Interviewer: What stands out at this site on the target, a HigA family addiction module antidote protein from Lactobacillaceae?

Designer: A glycine in a short loop between helices, where the lack of a side chain leaves the backbone accessible. None of these binders has been made or assayed; structures and outcomes alike are predictions.

Interviewer: The target sequence is: MRKIPTTKIGEVLTDEFMKPLGISEDSLATKLNIPTDKVKSILQDNLVITPDLSARLGRLFGVSRNYFLKLQEDIIRRKTTDQL

The starting antibody Fv is: VH: EVQLVESGPALVKPTQTLTLTCSFSGFSLSTSGVQVSWIRQPPGKALEWLALIYIGRRRTYITYSSSLKTRLTISKDTSKSQVVLTMTNMDPVDTATYYCARPDLKNFYSWQAFDLWGRGTLVTVSS VL: QPVLTQPPSASGTPGQRVTISCSGSSSIIGDNPVSWYQQVPGTAPKLLIYGNNKRPSGVPDRFSGSKSATSASLAISGLQSEDEADYYCAAKEGILTQERVFGGGTKLTVL

Predicted structure:
């Protein structure tokens, strides 16, 4: 295997944001004003991050509004490059 | 098996600084995602949370009890697998059993709770 | 005035069901997972319930937890003499802080 993805959005959200603040899935859902099932989907990398969701996450966690969008774009680009 | 052991002086005089150490076996502070809290209990009284250190991949996060934060410092020594709490200007009302505790992060819903506790160490503040 | 309020005592006879309440604001109990601890005198606390209603391995299913927006409840069914202990609820003081608060504790007597 030539290139293996080492970063997933769910891992970043869990390990760099939620765990350090002790935030549960239900608490994150409350702060994002979305159903908990959608939070679970984000954490399992089963949901596409929209510009609105990225902006909400950025305000909540004190990072740029595009932080999670750019992370998603980088992951997609790496998968596309690996398939070529 | 993971274990936590508190150590420090049994007796402290008023105004002195208390230094407590939480020592670990069965896990390493060099591993990211480790959380440790200090909690105290005066004899016959309720549990009181004091401070927390979270050791992340990129940075360390520290939170103190709002009522005690000017008196508390928490730090890590990863080479010794230890967490250290200092509390300045001790007073007889600070007499308590001091515990270190952590969540067991095996379960996704346990991050907010204290699954593993040390046995505690009694600190008496008296002249 | 405590942030989380528990009754100072509770009692029951063997075999009964006993509940212990924990009251607080919706921004604490409503917004954050509640945990419960058992403390036998002279010992460290032991986790009974986390995430409002989940039991760690080794905790019998006669211990259960629930909550509403401003109250949490620990229920002990089939009460046994070894359940005589102090019981504490705990939660985070807000979603974005790691600061915790404990209730004042409830002394459970088994008659």
């Amino acid at each position: 295997m030539r290139k293996i993805p080492t970063t997933k959005i769910g891992e970043v959200l869990t390990d760099e944001f939620m765990k350090p603040l002790g935030i549960s899935e239900d608490s994150l859902a409350t702060k994002l004003n979305i159903p908990t099932d959608k939070v679970k989907s984000i954490l399992q990398d089963n949901l596409v991050i929209t510009p609105d969701l990225s902006a909400r996450l950025g305000r909540l966690f004190g990072v740029s509004r595009n932080y999670f969008l750019k992370l998603q774009e980088d992951i997609i680009r790496r998968k596309t490059t690996d398939q070529l | 098996e993971v274990q936590l052991v508190e150590s420090g002086p049994a007796l402290v005089k008023p105004t002195q600084t208390l230094t407590l150490t939480c020592s670990f076996s069965g896990f390493s502070l060099s591993t990211s995602g480790v959380q440790v809290s200090w909690i105290r209990q005066p004899p016959g009284k309720a549990l009181e949370w004091l401070a927390l250190i979270y050791i992340g991949r990129r940075r360390t996060y520290i939170t103190y009890s709002s009522s005690l934060k000017t008196r508390l410092t928490i730090s890590k020594d990863t080479s010794k697998s230890q967490v250290v709490l200092t509390m300045t200007n001790m007073d007889p009302v600070d007499t308590a059993t001091y515990y270190c505790a952590r969540p067991d992060l095996k379960n996704f819903y346990s991050w907010q709770a204290f699954d593993l506790w040390g046995r505690g160490t009694l600190v008496t503040v008296s002249s | 005035q405590p942030v989380l309020t528990q009754p100072p005592s509770a009692s029951g006879t063997p075999g009964q069901r006993v509940t212990i309440s924990c009251s607080g604001s919706s921004s604490i109990i409503g917004d954050n997972p509640v945990s419960w601890y058992q403390q036998v005198p002279g010992t460290a606390p032991k986790l009974l319930i986390y995430g409002n209603n989940k039991r760690p391995s080794g905790v019998p299913d006669r211990f259960s937890g629930s909550k509403s927006a401003t109250s949490a409840s620990l229920a002990i069914s089939g009460l046994q003499s070894e359940d005589e202990a102090d019981y504490y609820c705990a939660a985070k003081e807000g979603i974005l802080t790691q600061e915790r608060v404990f209730g004042g504790g409830t002394k459970l007597t088994v008659l």

Numbering is sequential along each chain. H: and L: mark the antibody's heavy and light chains; target residues have no prefix.

H:W111 lies against T14, M18, K19 and I23, and H:Q112 hydrogen-bonds to the G22 backbone. Does H:W111Y+H:Q112S weaken or strengthen binding?

Designer: Neither; predicted binding is steady, so the starting design remains our baseline. Tyrosine covers M18, K19 and G22, while serine loses the bond. New hydrogen bonds, from H:Y61 to E16 and H:Y109 to D26, may compensate.

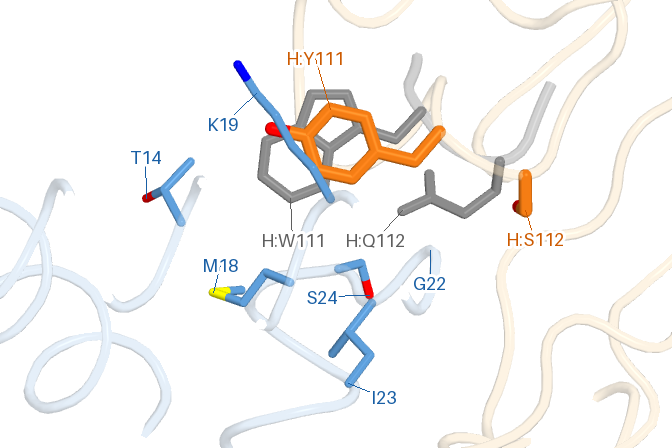
H:W111Y+H:Q112S beside M18, K19 and G22, with old side chains gray, new ones orange and target residues blue. Dashes in these pictures mark polar contacts in a single prediction; the text goes by what most predictions agree on, which may be fewer bonds.

Interviewer: H:F108 contacts T14, E25 and L43, while L:N32 grazes S27. With only H:F108L+L:N32D, would binding stay the same?

Designer: No, it is predicted to fall sharply, and no reliable complex emerges. Leucine may underfill the ring's space, or aspartate may repel nearby acidic residues.

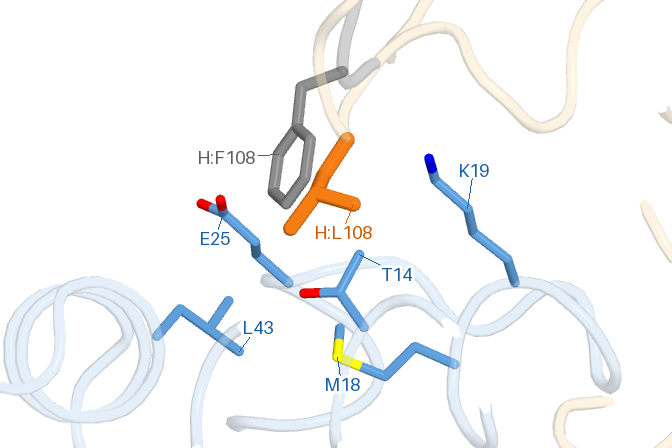
H:F108L beside T14, E25 and L43.

Interviewer: H:L105 has no lasting contact, and H:Y109 hydrogen-bonds to E25. Is H:L105M+H:Y109N an improvement?

Designer: Yes, a predicted improvement, and both changes enter the baseline. Methionine reaches K19, asparagine skims S24, H:R57 gains a salt bridge to E11, and H:Q98 bonds to the K19 backbone. Flexible methionine may suit lysine's hydrocarbon stem, but either change could be responsible.

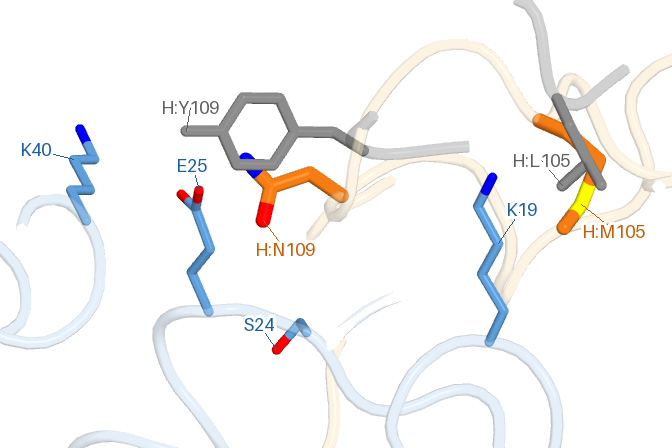
H:L105M+H:Y109N near K19, S24 and E25.

Interviewer: L:P33 rests on S24, with L:N32 just reaching S27. Is L:N32G+L:P33G better, worse or the same?

Designer: Worse, by prediction. Both glycines only brush S27, although L:K54 gains a salt bridge to D26. Paired glycines probably loosen a loop that proline stiffens.

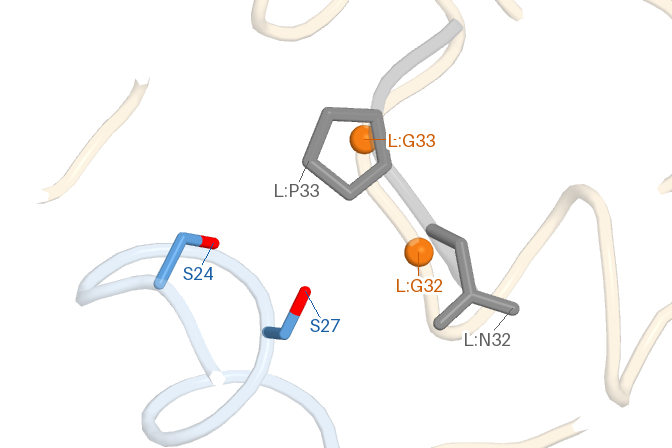
L:N32G+L:P33G beside S24 and S27.

Interviewer: H:Y54 covers K19 and P20; H:Y61 meets P20 and hydrogen-bonds to E16. Does H:Y54V+H:Y61S weaken or strengthen binding?

Designer: It greatly weakens predicted binding. The smaller side chains hardly reach the target. Aromatic faces stack well against proline, so uncovering P20 is a likely cost.

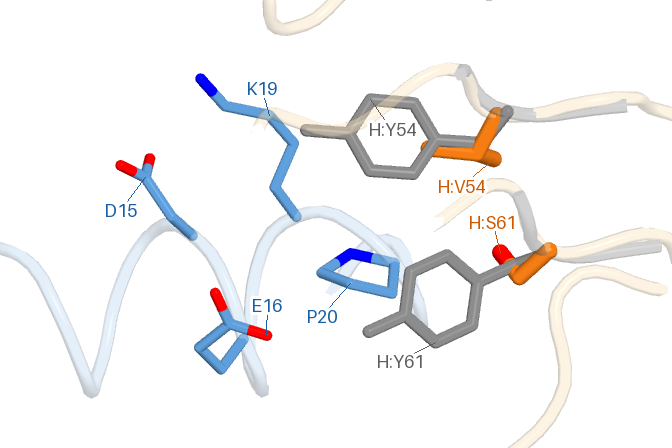
H:Y54V+H:Y61S around E16, K19 and P20.

Interviewer: L:D31 forms a salt bridge with K31 and bonds through its backbone to S27; L:I95 touches I23, S27 and K31. Would binding hold steady with L:D31N+L:I95T?

Designer: No, it is expected to decrease. Threonine hydrogen-bonds to K31 but leaves I23 and S27, and asparagine only grazes K31. Losing both charge pairing and nonpolar coverage probably outweighs the new bond.

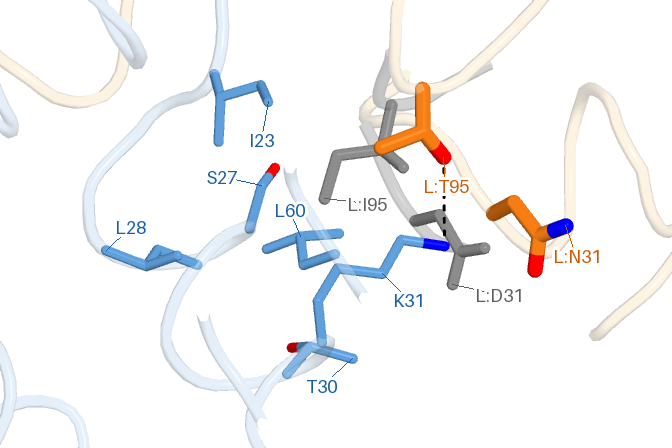
L:D31N+L:I95T near I23, S27 and K31.

Interviewer: H:F108 sits among T14, M18, E25 and L43, and L:N32 skims S27. Does H:F108Y+L:N32T improve on the baseline?

Designer: No, it is predicted to be on par, so the baseline stays. Tyrosine keeps the ring's contacts and hydrogen-bonds to T14, while threonine still skims S27. H:M105 leaves K19 and H:W111 leaves G22, perhaps cancelling the gain.

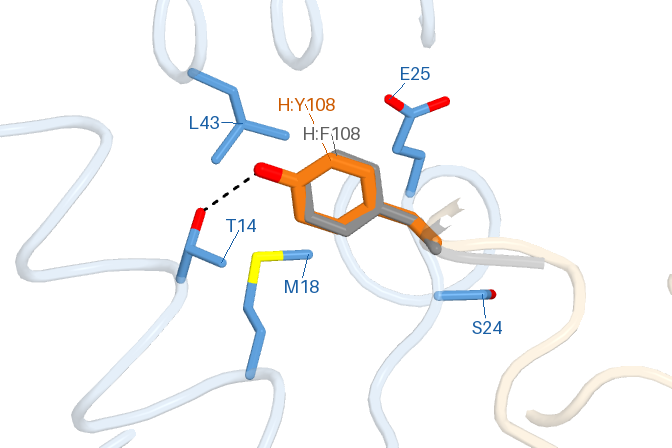
H:F108Y among T14, M18, E25 and L43.

Interviewer: H:Q35 brushes K19, and H:R59 has no consistent partner. Is H:Q35G+H:R59K better, worse or the same?

Designer: Far worse in predicted binding. Neither replacement holds a target contact, and H:M105 trades packing against K19 for a hydrogen bond. The contacts don't explain so large a drop; glutamine may support the neighbouring loops.

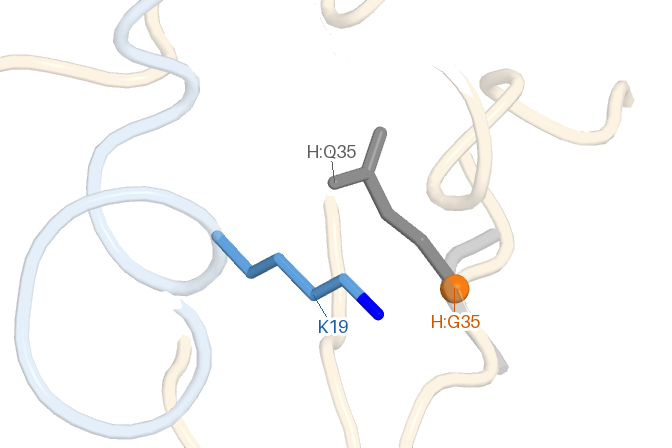
H:Q35G near K19.

Interviewer: H:R58 forms a salt bridge with E16, while L:N32 lightly touches S27. Does H:R58V+L:N32Y weaken or strengthen binding?

Designer: It weakens modelled binding severely, leaving no dependable arrangement to inspect. Valine cannot pair with E16, which may matter, though the bulky tyrosine could also interfere.

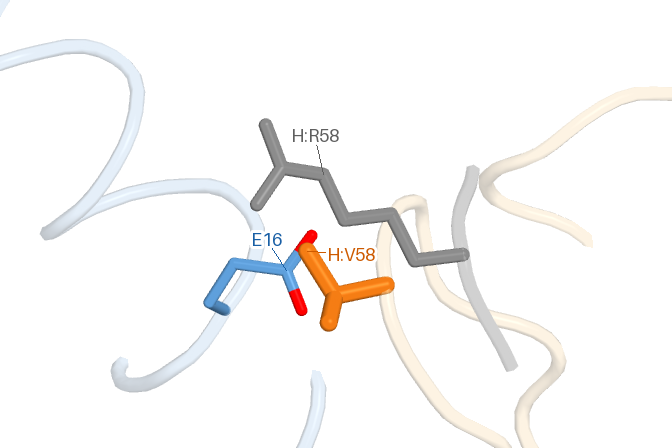
H:R58V beside E16.

Interviewer: H:Q35 only just reaches K19, and L:P33 lies against S24. If H:Q35R+L:P33L were the only difference, would binding remain the same?

Designer: No, computed binding decreases. Arginine bonds to the K19 backbone and leucine keeps S24, but H:M105 and L:Q98 lose their hold on K19, and H:W111 loses I23. Arginine may be displacing better partners.

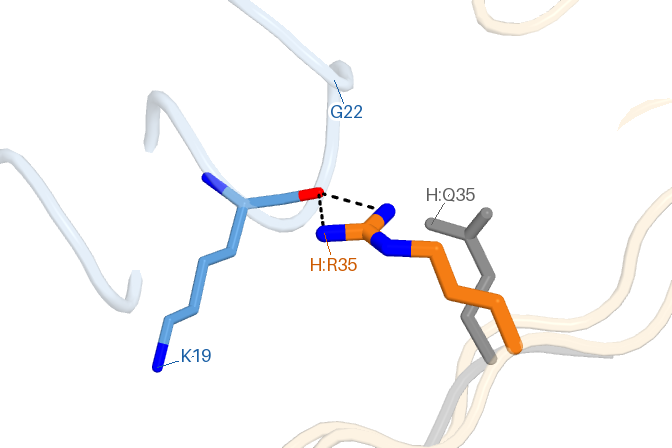
H:Q35R near K19 and G22.

Interviewer: H:R59 makes no stable contact, and H:N109 grazes S24. Is H:R59N+H:N109Q an improvement?

Designer: No, this mutant is a predicted step backward. Glutamine merely brushes S24 and D26, H:N59 stays unengaged, and the bridge from H:R57 to E11 disappears. That indirect loss may be the cost.

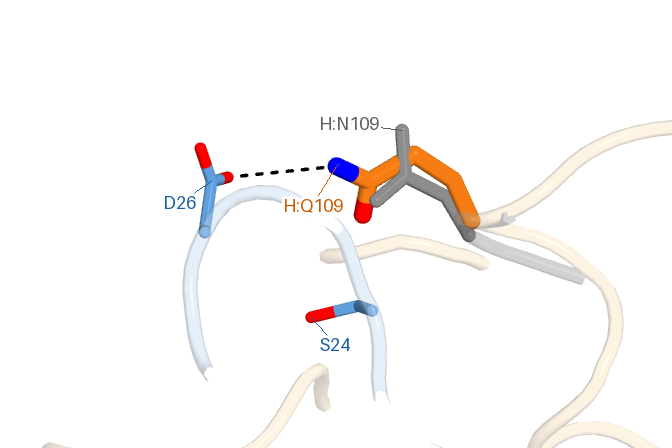
H:N109Q beside S24 and D26.

Interviewer: L:L96 leans on F61, with L:N32 at the edge of S27. Is L:N32I+L:L96R better, worse or the same?

Designer: Much worse by prediction, with no trustworthy bound structure. A charged arginine probably suits this nonpolar patch poorly, although isoleucine may contribute.

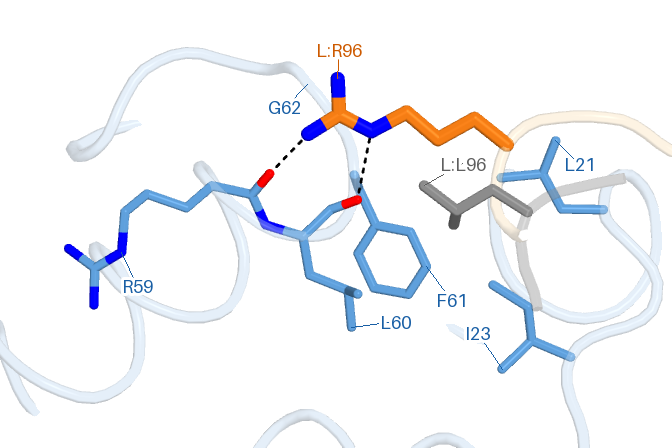
L:L96R near L21, L60 and F61.

Interviewer: H:F108 contacts T14, M18, E25 and L43; H:W111 spans T14, M18, K19, G22 and I23. Does H:F108Y+H:W111Y weaken or strengthen binding?

Designer: It strengthens predicted binding and becomes the baseline. H:Y108 adds a hydrogen bond to T14, while H:Y111 keeps M18, K19 and G22. Each change appears earlier in a neutral mutant, so they may cooperate, the smaller ring leaving room at T14 for its neighbour's hydroxyl. Their earlier partners could also have masked a benefit.

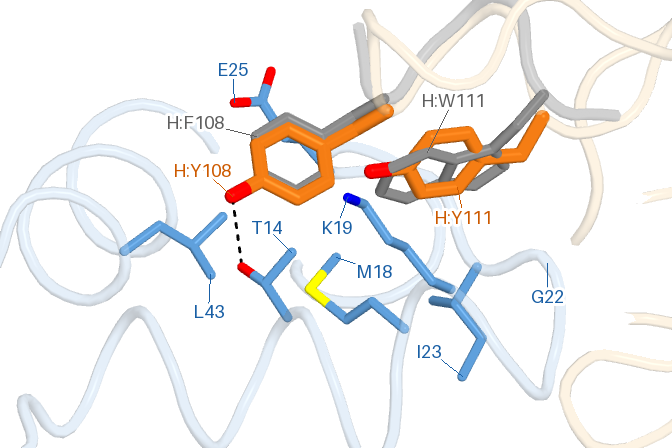
H:F108Y+H:W111Y around T14, M18, K19 and G22.

Interviewer: H:N109 skims S24, E25 and D26, and L:T97 grazes L21. Would binding be unchanged with H:N109Y+L:T97S?

Designer: No, it is expected to drop steeply. Tyrosine meets S24 and hydrogen-bonds to D26, and serine still grazes L21. However, L:D31 loses its bridge to K31 and L:Q98 its bond to K19, suggesting a shifted fit across the interface.

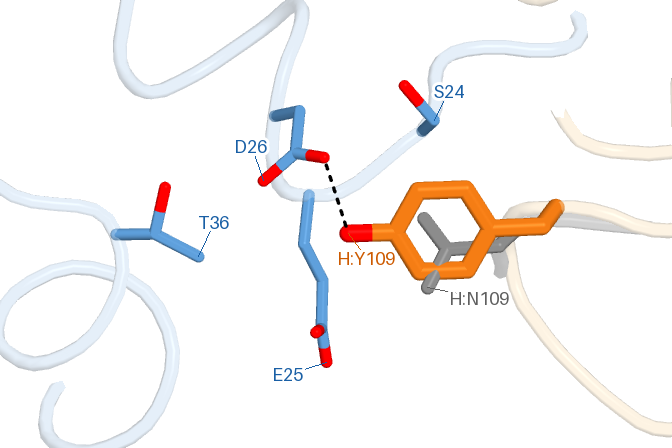
H:N109Y beside S24, E25 and D26.

Interviewer: L:D31 pairs with K31 and bonds to S27, while L:I95 contacts I23, S27 and K31. Is L:D31L+L:I95W an improvement?

Designer: Yes, predicted binding improves, and both changes are kept. Leucine gives up the salt bridge but retains the backbone bond and lies along S27, T30 and K31. Tryptophan extends to L28, L60 and F61 and hydrogen-bonds to the L60 backbone, as L:L96 leaves F61. Broader nonpolar burial probably repays the lost charge pair.

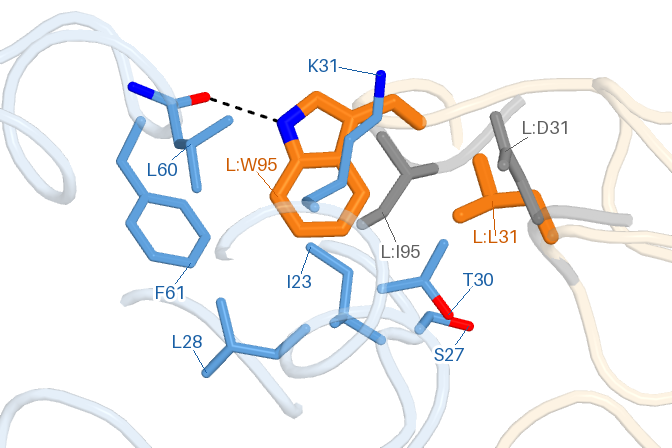
L:D31L+L:I95W among S27, K31, L60 and F61.

Interviewer: Which design is best overall?

Designer: The one carrying H:L105M+H:F108Y+H:Y109N+H:W111Y+L:D31L+L:I95W. It is predicted to bind far better than the start, with a confidently modelled interface: VH: EVQLVESGPALVKPTQTLTLTCSFSGFSLSTSGVQVSWIRQPPGKALEWLALIYIGRRRTYITYSSSLKTRLTISKDTSKSQVVLTMTNMDPVDTATYYCARPDMKNYNSYQAFDLWGRGTLVTVSS VL: QPVLTQPPSASGTPGQRVTISCSGSSSIIGLNPVSWYQQVPGTAPKLLIYGNNKRPSGVPDRFSGSKSATSASLAISGLQSEDEADYYCAAKEGWLTQERVFGGGTKLTVL

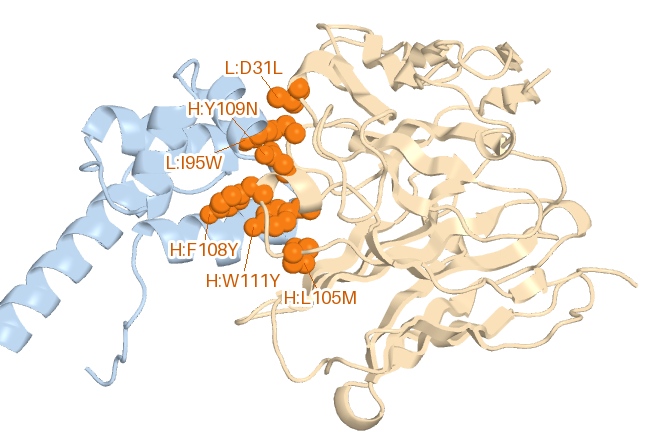
The final complex, with the target pale blue, the binder pale orange and changed side chains as orange spheres.

Interviewer: What does this target want from a binder?

Designer: The changes come in pairs, so individual credit is uncertain, but the predictions favor aromatic coverage: H:Y54 and H:Y61 around P20, H:Y108 at T14, H:Y111 over M18, and L:W95 against L28, L60 and F61. Nonpolar H:M105 and L:L31 lie along the lysines, H:R58 pairs with E16, and polar H:Q112, L:K92 and L:Q98 bond to the backbone from K19 to G22.

They also favor keeping H:Q35, L:P33 and a compact H:N109. They disfavor mutants that swap interface rings for small side chains around P20 or T14, introduce glycines, bring charge toward F61, or gain a local hydrogen bond while disrupting contacts elsewhere.